Biochemist: A phenylalanine on one of the target's strands stands out in this site, with the nanobody's CDR2 resting against it. The target is a DUF192 domain-containing protein from Pseudomonadota.

Target sequence: MRLKHLGIIFLSIYSAFGFAEIDCAEDYSYDKNSKSCVKFLTSDSDRKKGLMFKKELKPNHELHFLWKNEQLRCMWMKNTSIPIDILFIDQDKELVLEKGIPYSKERICHEAIIVVEANRGELSKKFGLNYQ

Starting nanobody: QVQLQESGGGLVQAGGSLRLSCAASGSNFNYSTLGWYRQAPGKLRELVAAIFSNDRLFYADSVKGRFTISRDNAKNTVYLQMNSLKAEDTAVYYCNAVAFGTNRIQWYWGQGTQVTVSS

Backbone model:
């Protein structure tokens, strides 16, 4: 049974019974810790693609870019139309939050092993951070 | 507070196998990623394998096909089965967990277990 139709009915039924209901977009999965739908990007090609050519990102959906080690990581908004938050995470350093300006080719670089991308404002609000 | 304890390291001949274990303890143990890093002398620590919260797996190219990560939720334990070991696999192996909370990022590390592969 394909879950497209059953997923809608299933969601309605579980709402009536008080179950938590998170309907994640294709290729995203719910992460209890972040309380968001997360897509993990671990290969060079997936990380380079990011949100390029996407018309939208659903609310509370996040891309988590993961590398093998901490290094200077540069992100840009080439071919990316969605206004986003870009959060740079290095275990031993303060979190750094940047704005992703649609279509900007400016490289934004900070030391990180993890970068998180989400809709503009979502990470700022979640972490109580100002943009750098 | 999460505590991680590795075991299963040791000396092994090239071509041999080892299984590393990482027992996790602490109330409300919940994490976004759970994995194994390694650090050889004079080198940067690198991610070797991971299990994400959606049960997807990651392997570094250097170990793909030889190493298998798995978990036993009943024992709160993650494993790294290492087969066809090579000299370049010699390193201290660290268990790691990361929880991407709603307002903080929690990083947890074990103390490490030595793996030495003799040729």

How do they meet?

Structural biologist: That residue is target F40, contacted by binder F52 and N54. In CDR3, F100 meets target H64 and I114, I105 meets target I89, L95 and F127, and W107 meets target Q91, I113 and I114. Framework L47 lies against target L66 and K68. Numbering is sequential along each chain and follows no antibody scheme. All structures and outcomes here come from comparing computed models, not from measurements.

Biochemist: Each step modifies the best design so far, the template. Predict the consequence of F100I, in CDR3, for target engagement.

Structural biologist: Probably stronger engagement. Like phenylalanine, isoleucine contacts target H64 and I114 and makes a backbone hydrogen bond to target S34. Target D31 switches its hydrogen bond from binder S32 to S53, and binder T102 gains contact with target S34. A compact, branched hydrophobe may simply fit better here. F100I enters the template.

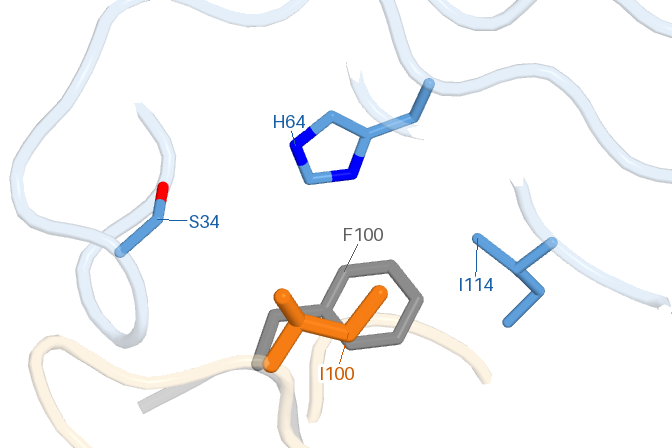
F100I, with the old side chain gray, the new one orange, and target S34, H64 and I114 blue. Only one of the repeated predictions is pictured each time, with dashes for its possible hydrogen bonds; the description keeps to bonds found in a majority of the models.

Biochemist: Which direction does binding move with N54D, in CDR2?

Structural biologist: Downward, by prediction. Both side chains lie against target S29 and F40, so the contacts don't explain it. A negative charge may be unwelcome beside that ring and near target D31. N54 stays.

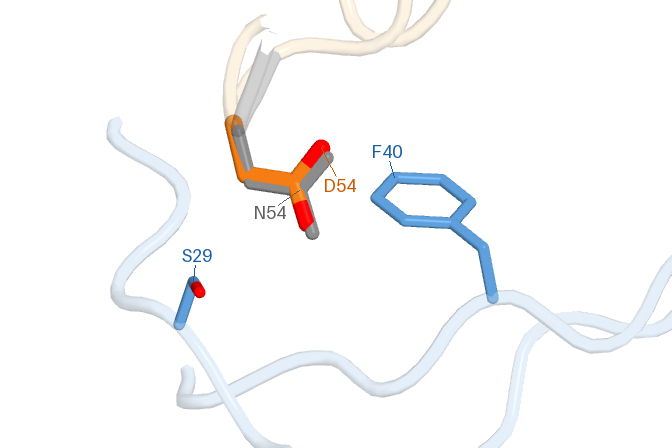
N54D beside target S29 and F40.

Biochemist: Up, down or flat: how does F52Y in CDR2, together with I100N, affect binding?

Structural biologist: Far down, in the prediction. The variant has no reliably modelled pose, so its contacts are unknown. Both substitutions add polarity where hydrophobic side chains met the target, around its F40 and I114, but this step cannot separate their effects. Neither is kept.

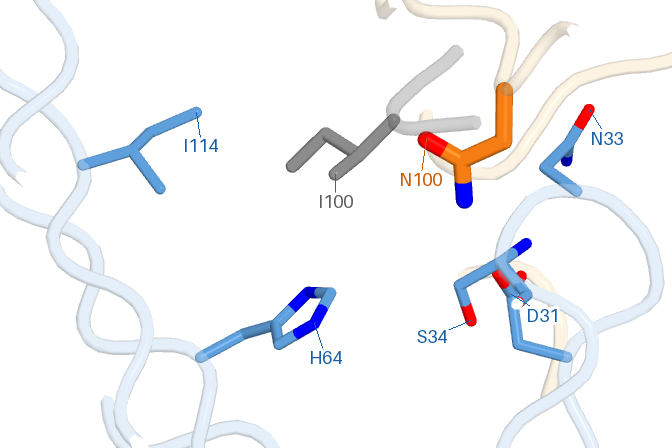
I100N, laid onto the earlier design's pose, with target D31, N33, S34, H64 and I114.

Biochemist: What do you predict for engagement with F58E, in CDR2?

Structural biologist: Probably weaker engagement. The ring rested on target T42, whereas glutamate contacts target K68. Binder A99 gains target N33, but framework Y37 and L47 lose target I113 and L66, respectively. Approaching an opposite charge apparently doesn't repay the lost packing. F58 stays.

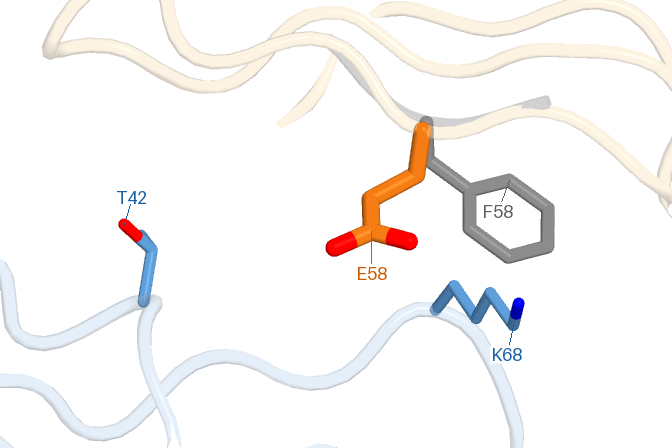
F58E with target T42 and K68, the old binder laid onto the new pose.

Biochemist: Which way does binding move with F52Y alone?

Structural biologist: Steeply downward, as computed. Tyrosine still contacts target F40, T42 and L66, but binder L47 loses target L66. The added hydroxyl may be hard to accommodate in this largely nonpolar patch. The template keeps F52.

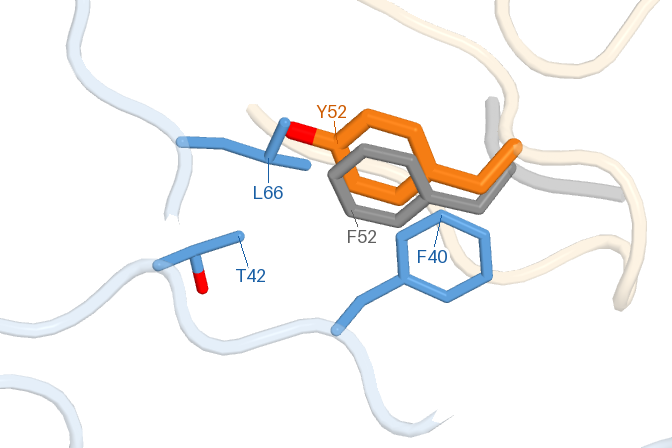
F52Y among target F40, T42 and L66.

Biochemist: Up, down or flat for F52Y paired with T102Y, in CDR3?

Structural biologist: Predicted far down. Binder T102 lay against target S34 and K35, but the variant cannot be placed with confidence. Since F52Y does so poorly alone, we learn little about T102Y, except that it offers no rescue. Both are dropped.

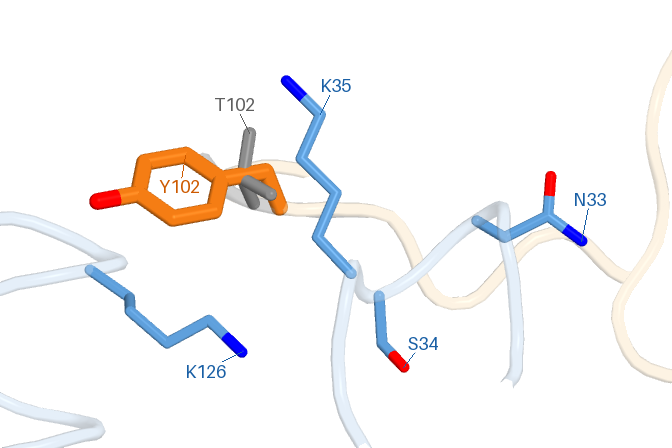
T102Y with target N33, S34, K35 and K126.

Biochemist: Predict the consequence of I105V, in CDR3.

Structural biologist: Probably stronger engagement. Valine is one carbon smaller and keeps the contacts with target I89, L95 and F127, while binder I100 now reaches target I89 too. The smaller residue may let the loop settle more comfortably on this hydrophobic surface. I105V joins F100I in the template.

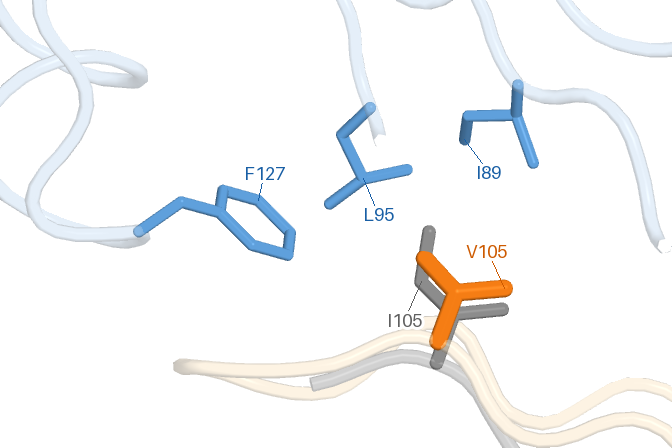
I105V with target I89, L95 and F127.

Biochemist: Where does binding go with I100S?

Structural biologist: Sharply downward, by prediction. Isoleucine covered target H64, I89 and I114, and with serine no trustworthy pose emerges. Serine could still offer the backbone hydrogen bond to target S34, so I infer that nonpolar bulk matters here. That also fits the variant carrying I100N. I100 stays.

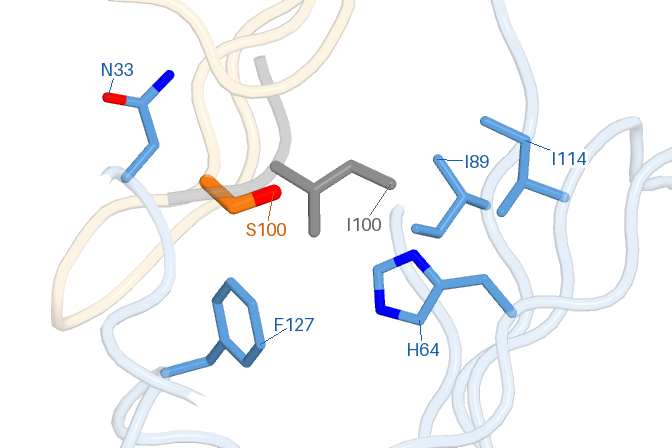
I100S with target N33, H64, I89, I114 and F127.

Biochemist: Up, down or flat for N103G, in CDR3?

Structural biologist: About flat, as modelled. Either residue only grazes target K126 and F127. Binder T102 gains target K126, while binder V105 loses target F127. The asparagine side chain seems to contribute little, and the template is unchanged.

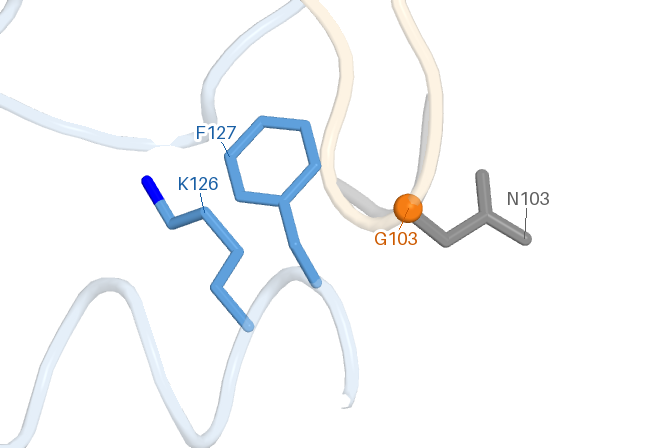
N103G near target K126 and F127.

Biochemist: What should W107N, in CDR3, do to engagement?

Structural biologist: The prediction is much weaker engagement. Tryptophan spans target I89, Q91, I113 and I114 in this template, whereas asparagine contacts target K93 instead. Binder W109 loses its hydrogen bond to target Q91, and binder L47 and I100 lose target L66 and I89, respectively. A small amide presumably cannot replace a broad ring over those isoleucines. It is not kept.

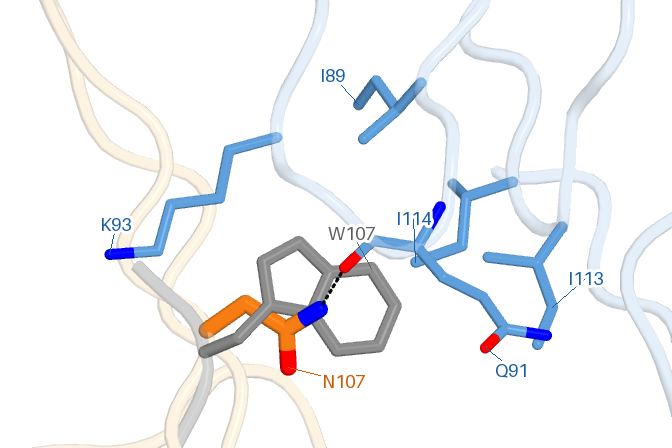
W107N with target I89, Q91, K93, I113 and I114.

Biochemist: Which direction with S53V in CDR2 plus T102A?

Structural biologist: A long way downward, in the models. Serine only brushed target D31 and F40 in this template, and valine rests against both. Alanine trades threonine's packing on target S34 and K35 for a backbone hydrogen bond to target N33. Binder N54 gains a hydrogen bond to target S29 but leaves target F40. Either substitution could be responsible, and neither carries forward.

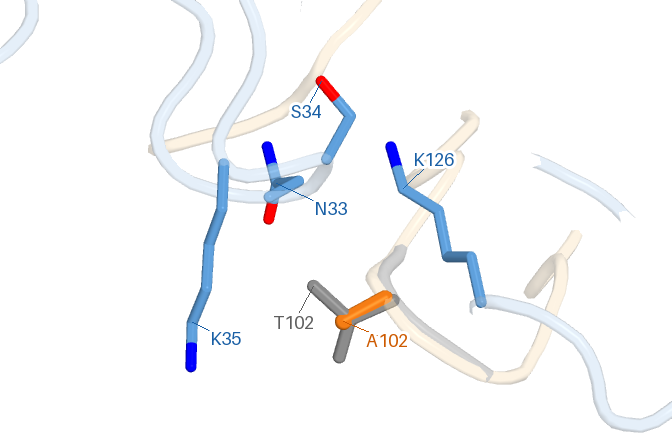
T102A with target N33, S34, K35 and K126.

Biochemist: Up, down or flat for T33I in CDR1 together with W107F?

Structural biologist: Up, by prediction. Threonine hardly reached target F40, while isoleucine settles against target L66. Phenylalanine retains target I89, Q91 and I113 but gives up I114, and binder I100 loses target I89. The new hydrophobic contact may help, and a smaller ring seems sufficient, but neither substitution can be credited alone. Both enter the template.

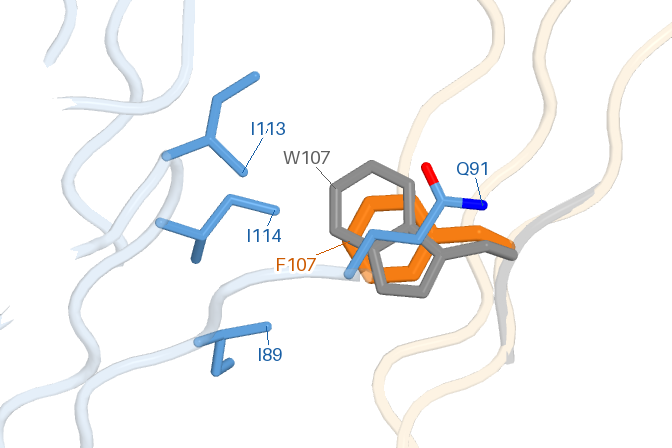
W107F with target I89, Q91, I113 and I114.

Biochemist: Predict engagement for S32Y in CDR1 with N103D.

Structural biologist: Expected to be much weaker. Serine skimmed target D31, N33 and F40, and tyrosine skims only N33. Aspartate, like asparagine, scarcely meets target K126 and F127. Nearby contacts shift: binder Y31 meets target K32 and takes over from binder N30 in hydrogen bonding to target N33, and binder N54 bonds to target S29. Binder I33 and L47 both lose target L66. That lost packing may be the cost, though I can't assign it to either substitution. The template stands.

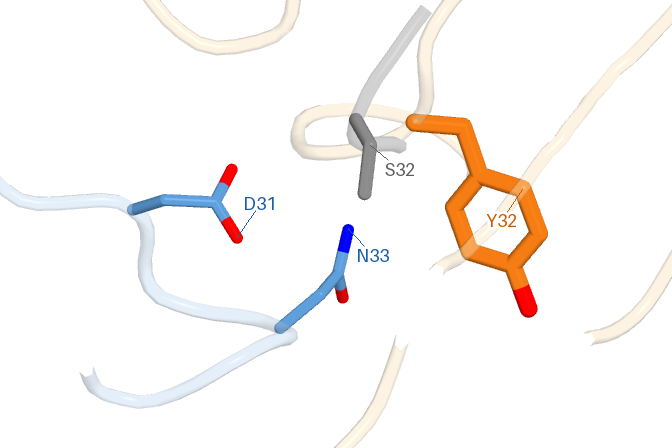
S32Y near target D31 and N33.

Biochemist: Which way does binding move with S32V?

Structural biologist: Strongly downward, as computed. Valine makes real contact with target F40, which serine only skimmed, and binder N30 gains packing on target N33. However, binder L47 again loses target L66. Extra bulk here may disturb how the nanobody sits, which would also fit the variant with S32Y. S32 stays.

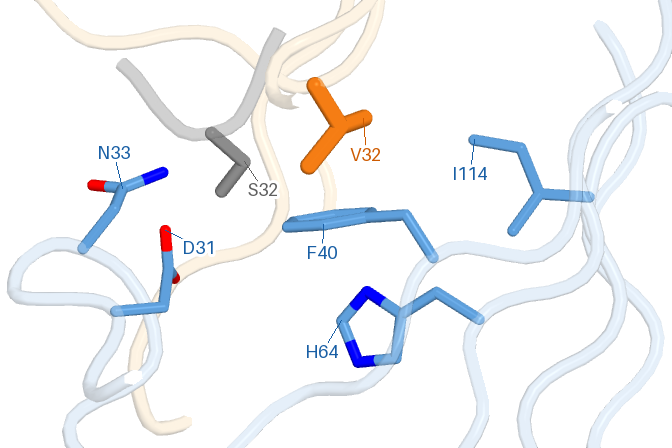
S32V with target D31, N33, F40, H64 and I114.

Biochemist: Up, down or flat for S53N with F107Y?

Structural biologist: Far down, by prediction. In this template S53 hydrogen bonds to target D31, whereas asparagine only brushes target S29, Y30, D31 and F40. Tyrosine keeps target I113 but loses I89 and Q91. Binder W109 also leaves target Q91, and binder N54 leaves target F40. New hydrogen bonds from binder S32 to target D31 and N33, and packing of binder I33 on target F40, apparently don't compensate. The two substitutions can't be disentangled, and neither is kept.

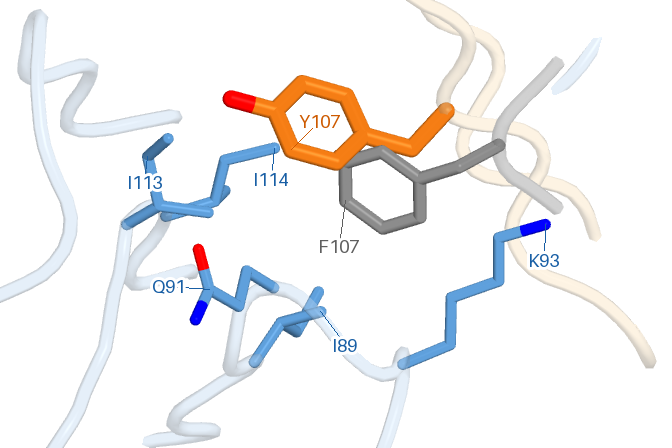
F107Y with target I89, Q91, K93, I113 and I114.

Biochemist: Which design comes out best overall?

Structural biologist: The one carrying T33I, F100I, I105V and W107F. It is predicted to be far better than the start, with a confidently modelled interface.

Final sequence: QVQLQESGGGLVQAGGSLRLSCAASGSNFNYSILGWYRQAPGKLRELVAAIFSNDRLFYADSVKGRFTISRDNAKNTVYLQMNSLKAEDTAVYYCNAVAIGTNRVQFYWGQGTQVTVSS

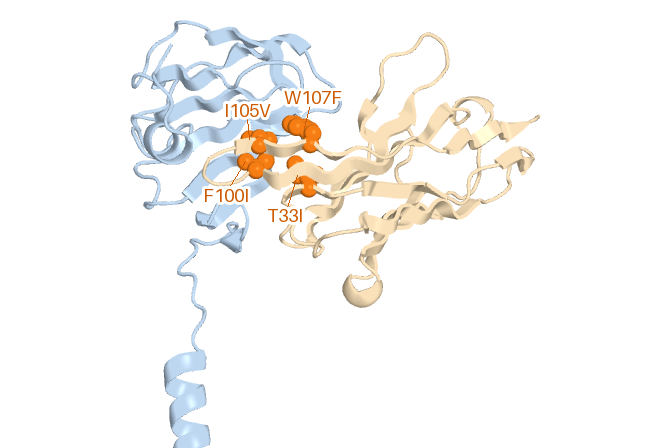
The final complex, with the target pale blue, the binder pale orange, and side chains that differ from the start as orange spheres.

Biochemist: So what does this target want from a binder?

Structural biologist: The predictions favor moderately sized hydrophobes in CDR3: I100 against target H64 and I114, V105 against target I89, L95 and F127, and F107 against target I89, Q91 and I113. That phenylalanine is supported only in combination with binder I33, which meets target L66. In CDR2, they favor F52 on target F40, T42 and L66, F58 on target T42, and neutral N54 beside target F40. The best model also has hydrogen bonds from binder S53 to target D31 and binder W109 to target Q91, with backbone pairing of binder I100 to target S34 and binder L47 to target K68.

They disfavor small polar residues at binder positions 100 and 107, a ring hydroxyl at 52, acids at 54 and 58, and added bulk at 32. Watch the framework too: every variant seen to lose the contact between binder L47 and target L66 is predicted to bind less well, even when it gains contacts elsewhere.